# Designing an antibody against an FHA protein, swap by swap

Our target is an FHA protein from bacteria, and our binder is an antibody Fv, a heavy chain (H:) paired with a light chain (L:).

Target sequence: MVLSKVVTTIGKPGVAVASITKRHQGHVLAHVEGPDRPLLNGTPMGESPVPLKHGDRITLAGTEMQFEQG

Starting design, both chains: VH: QVQLVQSGAEVKKPGASVKVSCKASGYTFDYMVLHWVRQAPGQGLEYMGWIIVIIGETNYAQKFQGRVTMTRDTSISTVYMEVRRLRSDDTAVYYCATFKGERHVWGQGTLVTVSS VL: DIVMTQSPSSLSASVGDRVTITCRASQNVGNYLHWYQHEPGKAPKLLIYAASRLKGGVTSRFSGSGSGTDFTLTISTLQPEDFATYYCLQTYDDTKTFGGGTKVDIK

In silico complex, binder last:
């Protein structure tokens, strides 16, 4: 139970930002701001929002986080 | 292919307000941060502030704090920037822009002229 | 605010010259430094982002270097279309700031 809001932003506002949006089919990660794409499990994400699954590791601007679905 | 299209030129008197629109196309509007920048005649580029569209969070450069308001209307993929209590030194071309990855896209600019 | 000191403010050069423009930040901005080309009447055009990354479609005559506080834009072989004003932009903190600009004129 990591996220309860429909939309959560991660990172430093206005500098390096990703969003996690709750949808009917689960959560999606999107790149919002910054020169670098978020890494999903060590790999730069593409331009489109991507589905997250439990245990996924997200790196944004050098900070690693883990998505947990509780 | 991202485009930012701004509203047309405006002429205002000192003390009035101006509201400039910036409409986004070719890109998912929710996943944008829109920045506003202006350039007065003969001057360099001056940063004004940003809005994170998806949550509506804003930040304004100190010079503009209290005089500038940025809002969004997601139904028409548009951000607004309003400057109140206009002075003659607010005469400038106002730009909206994105700074995401290598996708630094700028609107065409909106000339705002403040004169008596 | 982070102050970006850009130099020179103007320069004159001939086609074929190597041109170097610098920006110095008042504090460490990492690689959150970008270079723009700006012609009057047009929107600014991104050349280099994240200090040294060439934007897709921009000629490799442009290059960027540096990190932290000292940054350089280089035009290896100046061409007629390169006469413009150049700006650096830092995006490290909440309030972004531009350098004062460098006007590159034909000699």
């Amino acid at each position: 139970m990591v996220l309860s809001k429909v939309v959560t932003t991660i990172g430093k506002p206005g500098v390096a930002v990703a969003s996690i949006t709750k949808r009917h089919q689960g959560h999606v990660l999107a790149h919002v701001e910054g020169p670098d794409r978020p890494l999903l499990n060590g790999t730069p994400m593409g331009e489109s929002p991507v589905p997250l699954k439990h245990g996924d590791r997200i790196t944004l601007a050098g900070t690693e986080m883990q998505f947990e679905q509780g | 292919q991202v485009q930012l299209v701004q509203s047309g030129a405006e002429v205002k008197k000192p003390g009035a307000s101006v509201k400039v629109s910036c409409k986004a196309s070719g890109y998912t509007f929710d996943y944008m941060v829109l920045h506003w920048v202006r350039q007065a005649p003969g001057q360099g580029l001056e940063y004004m502030g940003w809005i994170i569209v998806i949550i509506g969070e804003t930040n304004y450069a100190q010079k503009f704090q209290g005089r500038v308001t940025m809002t969004r209307d997601t139904s028409i993929s548009t951000v607004y920037m309003e400057v109140r209590r206009l002075r003659s030194d607010d005469t400038a071309v106002y730009y909206c822009a994105t700074f995401k990855g290598e996708r630094h896209v700028w609107g065409q600019g909106t000339l705002v002229t403040v004169s008596s | 605010d982070i102050v970006m000191t850009q130099s020179p403010s103007s320069l004159s050069a001939s086609v074929g010259d190597r041109v170097t423009i610098t920006c110095r930040a008042s504090q460490n901005v990492g690689n959150y430094l970008h270079w723009y080309q700006h012609e009057p009447g047009k929107a600014p055009k991104l050349l280099i982002y994240a200090a040294s990354r060439l934007k897709g479609g921009v000629t490799s005559r442009f290059s960027g270097s540096g990190s932290g506080t000292d940054f350089t834009l280089t035009i290896s072989t100046l061409q007629p279309e390169d006469f413009a004003t150049y700006y650096c932009l830092q995006t490290y903190d909440d309030t972004k700031t531009f350098g004062g600009g460098t006007k590159v004129d034909i000699k």

Every structure and every effect I describe is computed by a prediction model, and no experiment has confirmed any of it. Residues are numbered sequentially along each chain, and a residue without a prefix belongs to the target.

## Round 1: H:I55G, H:K100R and L:R53Q

The first template is the starting design, and three swaps go in together. H:I55, in CDR-H2, packs against T9. H:K100, in CDR-H3, hydrogen-bonds to the backbone of H31 and lies against H31, V32 and E33. L:R53, in CDR-L2, forms a salt bridge with D36. What happens when all three change?

The trio is computed to be strongly unfavorable, so the template stays as it is. G55 and Q53 have no steady contact with the target. R100 still packs on H31 and V32 and picks up a salt bridge with E47, while H:Y27 and H:Y31 gain hydrogen bonds nearby. Those gains evidently don't compensate. A likely reason is that glycine has no side chain to pack and glutamine no charge to pair with D36, but we can't divide the blame among the three.

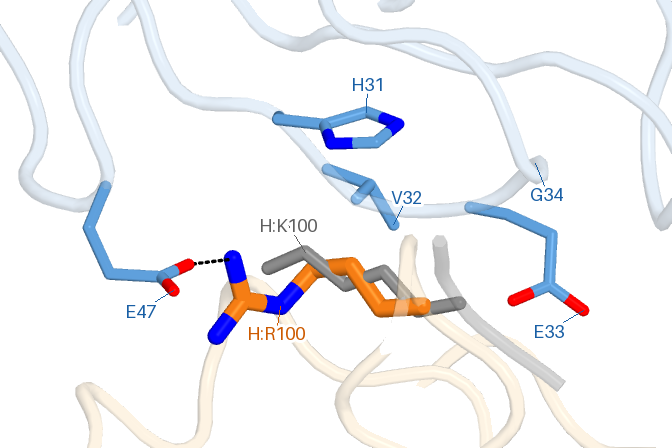
Close-up of H:K100R with the target's H31, V32, E33, G34 and E47; the old side chain is gray, the new one orange and the target residues blue. The close-ups each come from a single predicted structure, whose polar contacts are dashed; some don't hold up in repeat predictions, and the text doesn't count them.

## Round 2: L:K96I

Now a single swap in CDR-L3. L:K96 hydrogen-bonds to the backbone of G14, and isoleucine can't do that with its side chain. Is the bond worth keeping?

The swap scores above the template, and L:I96 is carried forward. The new side chain only grazes G14. The visible gains are on the heavy chain: H:H35 and H:F99 now pack on E33, and F99 also pairs backbone to backbone with G34. Perhaps those contacts more than repay the lost hydrogen bond.

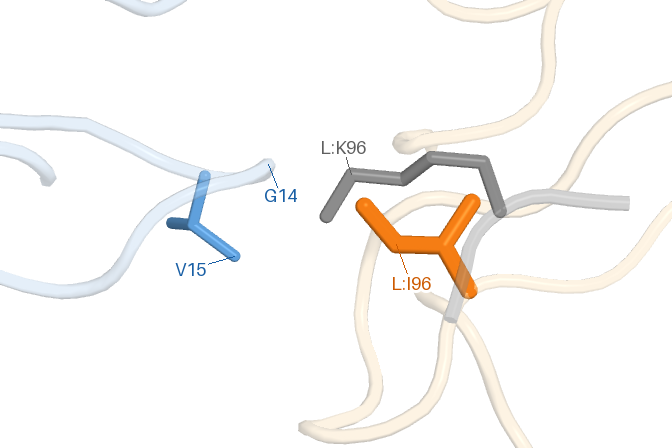
Close-up of L:K96I beside the target's G14 and V15.

## Round 3: L:R53K

Back to L:R53 and its salt bridge with D36, this time on its own. Lysine carries the same positive charge, so this looks like a gentle change.

It is a poorer predicted binder than the template, and R53 stays. Yet K53 still forms the salt bridge with D36, so the listed contacts don't explain the drop. One possibility is that arginine's larger, flatter charged group suits this spot better than lysine's single amine.

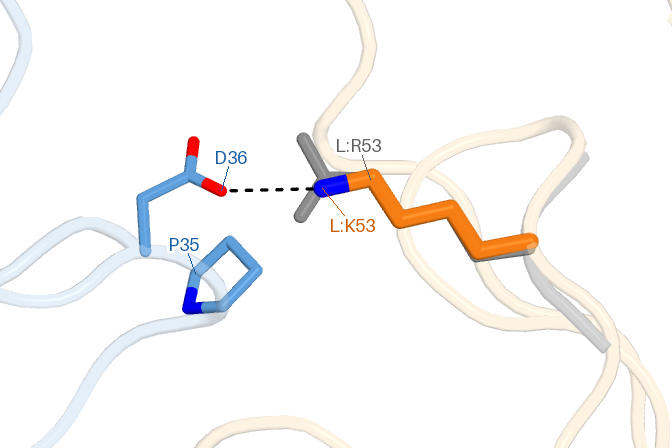
Close-up of L:R53K with the target's P35 and D36.

## Round 4: H:I55Y

H:I55 also gets a round to itself. In the current template it packs on V7 and T9, a greasy contact with one strand of the target. Tyrosine is bigger and aromatic, and it brings a hydroxyl group.

Predicted binding is sharply reduced, so I55 remains. The odd thing is that Y55 makes more contacts: it packs on K5, T8 and T9 and hydrogen-bonds to the backbone of V7 and T8. Meanwhile H:Y31 loses its packing on A30 and P49. The larger side chain probably gains its own contacts at the expense of its neighbor's.

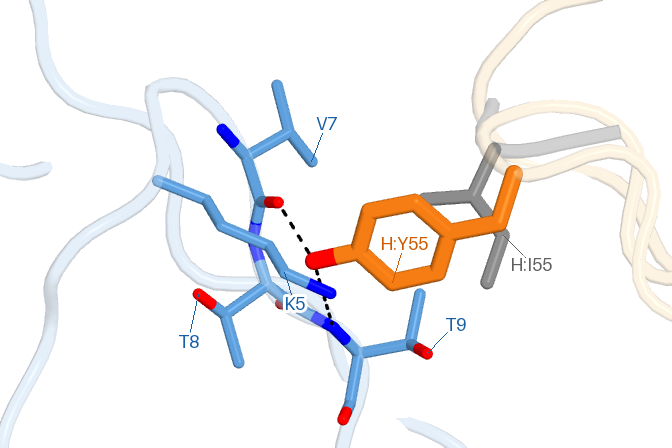
Close-up of H:I55Y with the target's K5, V7, T8 and T9.

## Round 5: H:Y31G, L:Y32W and L:Y92H

Three tyrosines change at once. H:Y31, in CDR-H1, hydrogen-bonds to R23 and packs on A30 and P49. L:Y32, in CDR-L1, packs on V15 and P35. L:Y92, in CDR-L3, uses its backbone to hydrogen-bond to K12.

Computed binding goes down by a wide margin, and the template keeps all three tyrosines. On the light chain little seems to move: W32 still packs on V15 and P35, and H92 keeps the backbone bond to K12. On the heavy chain, G31 just brushes H31 and V32, and H:K100 loses its packing on E33, though H:V33 gains contact with V17. The missing side chain at H:31 is the most visible loss, but the swaps came together, so that remains a suspicion.

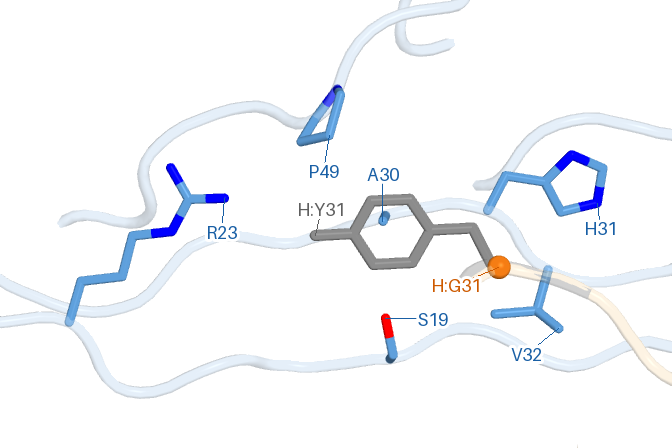
Close-up of H:Y31G with the target's S19, R23, A30, H31, V32 and P49.

## Round 6: H:Y31D, L:R53T and L:Y92F

H:Y31 changes again, with the same R23, A30 and P49 contacts at stake. Aspartate is small and negative, and R23 is positive, so you might hope for a salt bridge. Alongside it, L:R53T puts the bond to D36 at risk, and L:Y92F keeps an aromatic ring where the backbone meets K12.

This set is computed to be far less favorable, and none of it is kept. The model doesn't settle on a trustworthy placement for the variant, so there are no new contacts to interpret. Threonine can't replace arginine's charge opposite D36, which may contribute, but the three effects can't be separated.

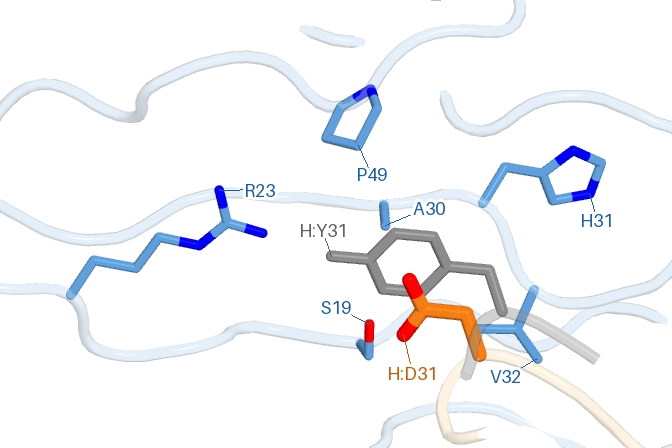
Close-up of H:Y31D with the target's S19, R23, A30, H31, V32 and P49.

## Round 7: L:D93G

L:D93 sits in CDR-L3 and makes only slight contact with K12. Glycine removes the side chain and its negative charge. With a lysine so close, would you give that charge away?

The variant is a better predicted binder, and G93 joins I96 in the template. G93 also makes only slight contact with K12, so the contacts don't tell us where the improvement comes from.

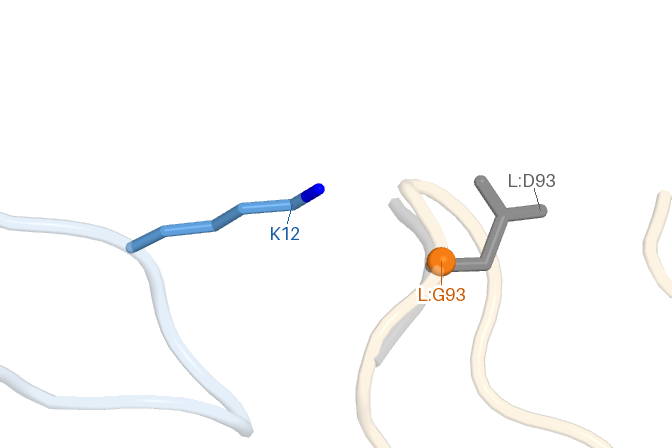
Close-up of L:D93G with the target's K12.

## Round 8: L:Y92E

Next door, L:Y92 holds K12 through a backbone hydrogen bond. Glutamate puts a negative charge near that lysine, which sounds attractive on paper.

Predicted binding is reduced, and Y92 stays. E92 keeps the backbone bond, but no salt bridge to K12 appears. What the swap removes is tyrosine's aromatic ring, and that may be what costs it, although no listed contact shows the ring at work.

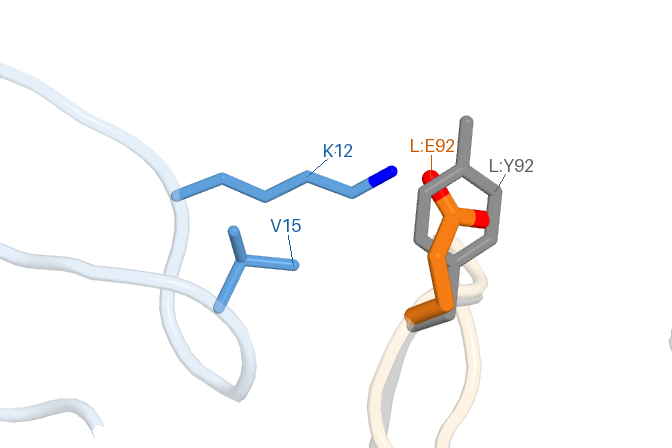
Close-up of L:Y92E with the target's K12 and V15.

## Round 9: H:K100V, H:R103K and L:T91N

Two of these swaps are in CDR-H3. H:K100 hydrogen-bonds to the backbone of H31 and packs on H31, V32 and E33, while H:R103 forms a salt bridge with E47. The third is in CDR-L3, where L:T91 packs on G14 and hydrogen-bonds to its backbone.

The combination scores far below the template, which carries on unchanged. Here too the predicted pose is too uncertain to read contacts from. Valine can't supply lysine's charge or its hydrogen bond, a plausible part of the loss, but the other two swaps may share in it.

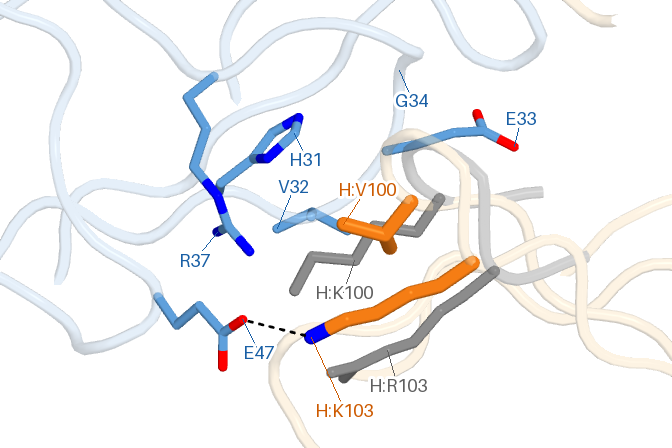
Close-up of H:K100V and H:R103K with the target's H31, V32, E33, G34, R37 and E47.

## Round 10: L:T91I

Now L:T91 alone. Its hydrogen bond to the backbone of G14 is at stake, along with its packing there. Isoleucine has a similar branched shape but no hydroxyl.

The swap is computed to be highly unfavorable, and T91 stays. I91 still packs on G14, but the hydrogen bond is gone. That makes this one of our cleaner comparisons: the polar group at L:91 probably matters more than the greasy surface.

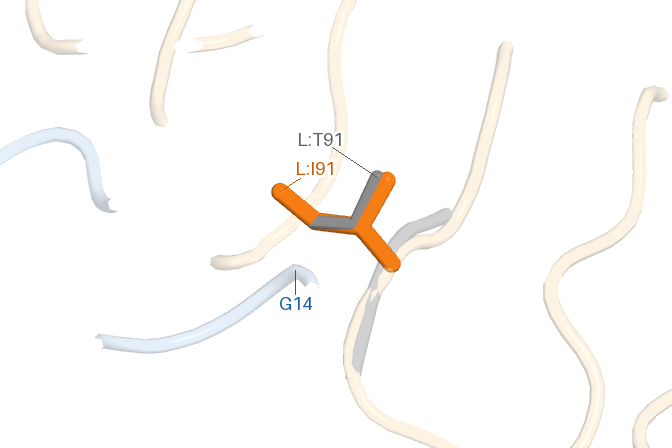
Close-up of L:T91I with the target's G14.

## Round 11: H:D30L

H:D30 is in CDR-H1 and has no steady contact with the target. Leucine swaps a charge for a greasy side chain.

Predicted binding is essentially unchanged, and D30 is retained. L30 finds no steady contact either, which fits a position that lies beyond the target's reach.

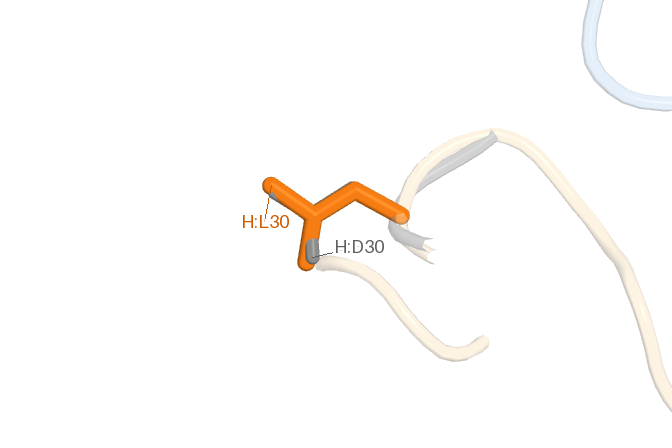
Close-up of H:D30L, with no target residue near enough to be drawn.

## Round 12: H:Y31R

H:Y31 finally gets a round of its own. Arginine is long enough to cover A30 and P49, but what about the hydrogen bond to R23?

This is a poorer predicted binder, so Y31 stays. R31 does pack on A30 and P49, but it loses the bond to R23, and H:I55 no longer packs on V7. Placing one positive charge near another is a likely part of the problem.

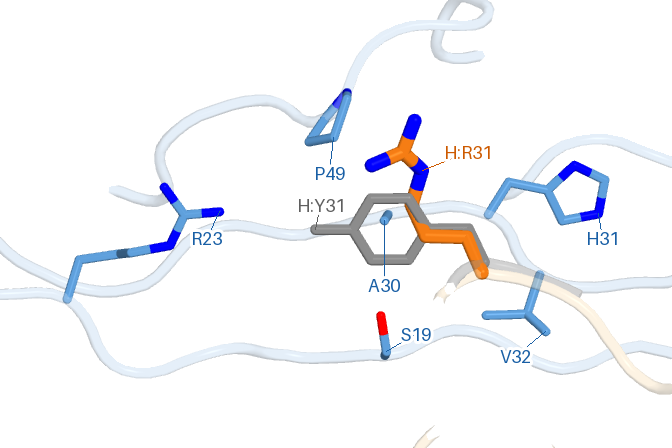
Close-up of H:Y31R with the target's S19, R23, A30, H31, V32 and P49.

## Round 13: H:H35S, H:F99W and L:Y32Q

H:H35, in CDR-H1, hydrogen-bonds to E33 and packs on it. H:F99, in CDR-H3, packs on E33 as well. L:Y32 packs on V15 and P35. All three are replaced together.

Computed binding drops steeply, and the template is kept. With no dependable pose for the variant, we can't say which contacts survive. Glutamine lacks the aromatic face that tyrosine offers V15 and P35, one possible cause among three.

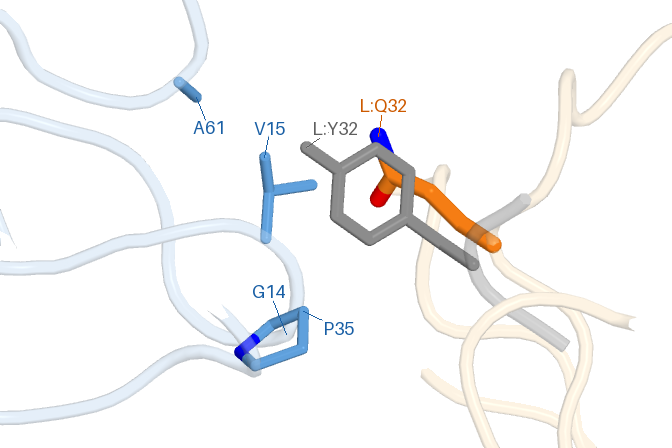
Close-up of L:Y32Q with the target's G14, V15, P35 and A61, the variant laid onto the earlier design's pose.

## Round 14: H:H35Y

H:H35 again, by itself, with its hydrogen bond to E33 and its packing there. Tyrosine is larger, but it can also hydrogen-bond.

It scores level with the template, and H35 is kept. Y35 preserves both contacts with E33 and adds a hydrogen bond to the backbone of G14, while H:K100 loses its packing on E33. Gain and loss may simply cancel.

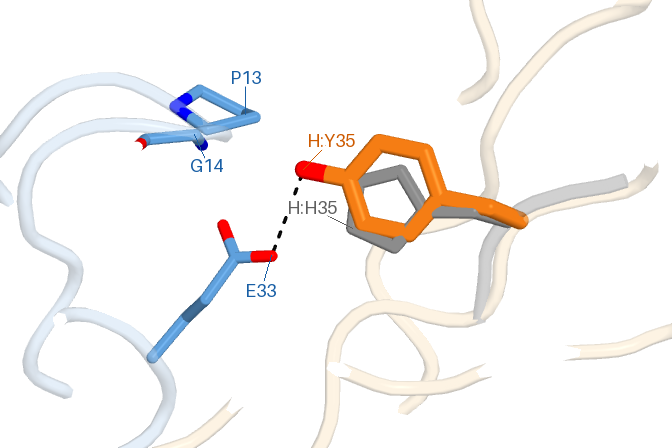
Close-up of H:H35Y with the target's P13, G14 and E33.

## Round 15: H:R103Y

H:R103 forms a salt bridge with E47. Tyrosine has no charge to offer, so how much is that bridge worth?

Very little, by this prediction: binding is computed to be about the same, and R103 stays in the template. Y103 makes only glancing contact with E47. The salt bridge may lie too near the edge, in water, to add much.

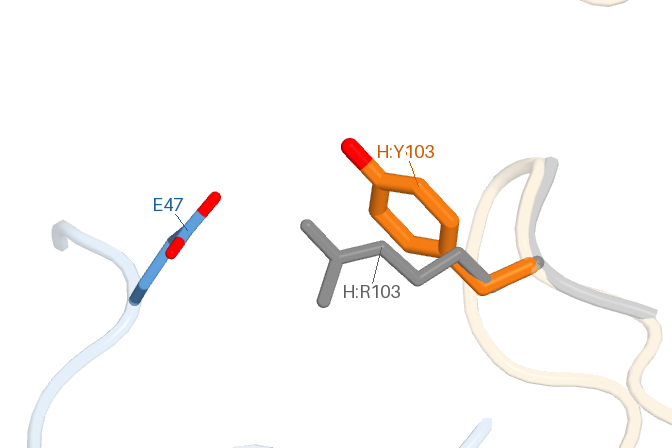
Close-up of H:R103Y with the target's E47.

## Round 16: H:G101L, L:G30K and L:D94Y

H:G101, in CDR-H3, pairs with G34 backbone to backbone. L:G30, in CDR-L1, has no steady contact. L:D94, in CDR-L3, forms a salt bridge with K12, which tyrosine would give up.

Together the three are computed to be favorable, and all of them enter the template. L101 keeps the backbone pairing and now packs on H31, D36 and R37, where glycine had no side chain to offer. K30 touches nothing steadily, Y94 only skims K12, and H:V33 gains packing on P13. Leucine's new contacts are the likeliest source of the gain, but this round can't prove it.

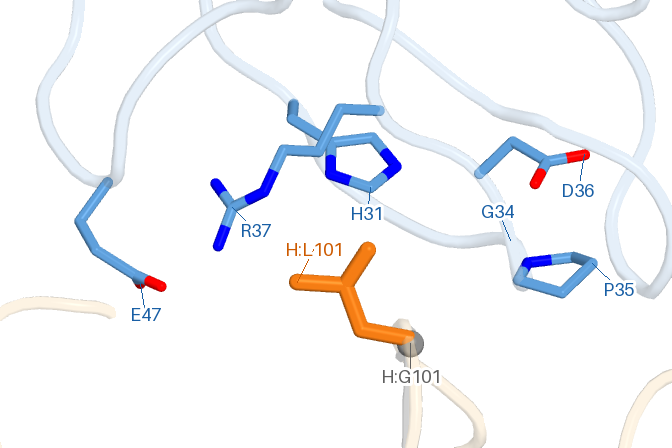
Close-up of H:G101L with the target's H31, G34, P35, D36, R37 and E47.

## Round 17: L:Y94D

This swap puts aspartate back at L:94, leaving L101 and K30 in place. Y94 has only a faint contact with K12.

Predicted binding is unchanged, and Y94 stays. D94 recovers its salt bridge with K12 without any computed benefit. So the tyrosine isn't what lifted round 16, which leaves H:G101L, L:G30K or the two together.

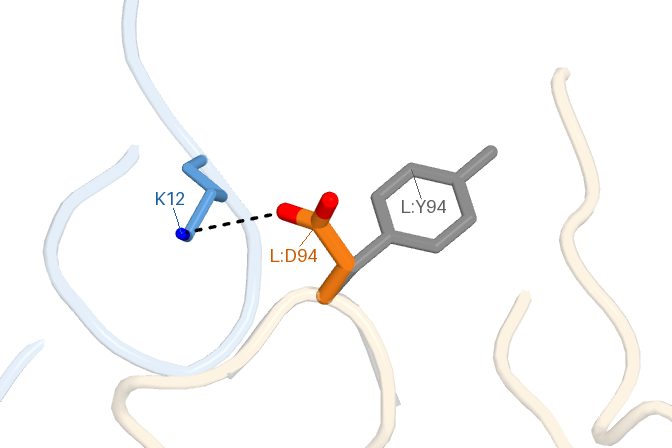
Close-up of L:Y94D with the target's K12.

## The design we end with

The best design is the template from round 16. It differs from the start by H:G101L, L:G30K, L:D93G, L:D94Y and L:K96I, and it is a far better predicted binder.

Final design, both chains: VH: QVQLVQSGAEVKKPGASVKVSCKASGYTFDYMVLHWVRQAPGQGLEYMGWIIVIIGETNYAQKFQGRVTMTRDTSISTVYMEVRRLRSDDTAVYYCATFKLERHVWGQGTLVTVSS VL: DIVMTQSPSSLSASVGDRVTITCRASQNVKNYLHWYQHEPGKAPKLLIYAASRLKGGVTSRFSGSGSGTDFTLTISTLQPEDFATYYCLQTYGYTITFGGGTKVDIK

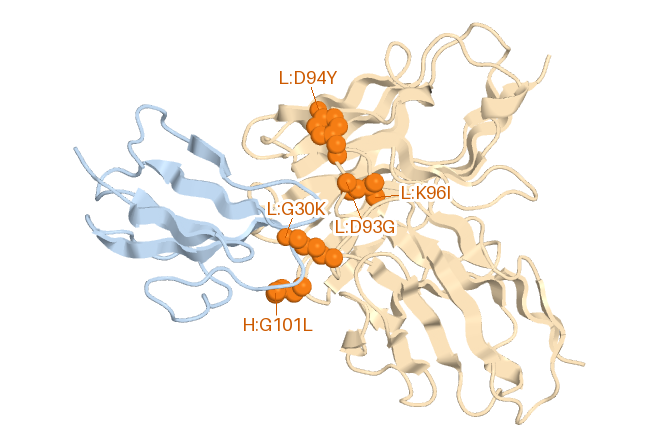
The whole final complex, with the target in pale blue, the binder in pale orange and the side chains that differ from the start as orange spheres.

## What this target wants from a binder

The predictions favor tyrosine at H:31, where it can both pack on A30 and P49 and hydrogen-bond to R23. Arginine alone does worse, and glycine and aspartate appear only in losing groups. At H:55 they favor a compact, greasy isoleucine against V7 and T9, and a bulky tyrosine is best avoided.

On the light chain, they favor threonine at L:91, for its hydrogen bond to G14, and arginine at L:53, facing D36. Even lysine falls short there. Tyrosine is preferred to glutamate at L:92, isoleucine to lysine at L:96, and glycine to aspartate at L:93, though the contacts explain these three poorly.

Some advice is less certain. Lysine at H:100 and tyrosine at L:32 look well matched to their surroundings, but their replacements were tried only in groups. Leucine at H:101 fills space beside H31, D36 and R37, and may share its credit with L:K30.

Other positions are forgiving. H:35 accepts histidine or tyrosine, both able to hydrogen-bond to E33. H:103 and L:94 do as well without their salt bridges, and H:30 seems not to matter. The predictions, then, reward well-fitted packing and well-placed hydrogen bonds, and they warn against assuming that an extra contact or an extra charge pair will help.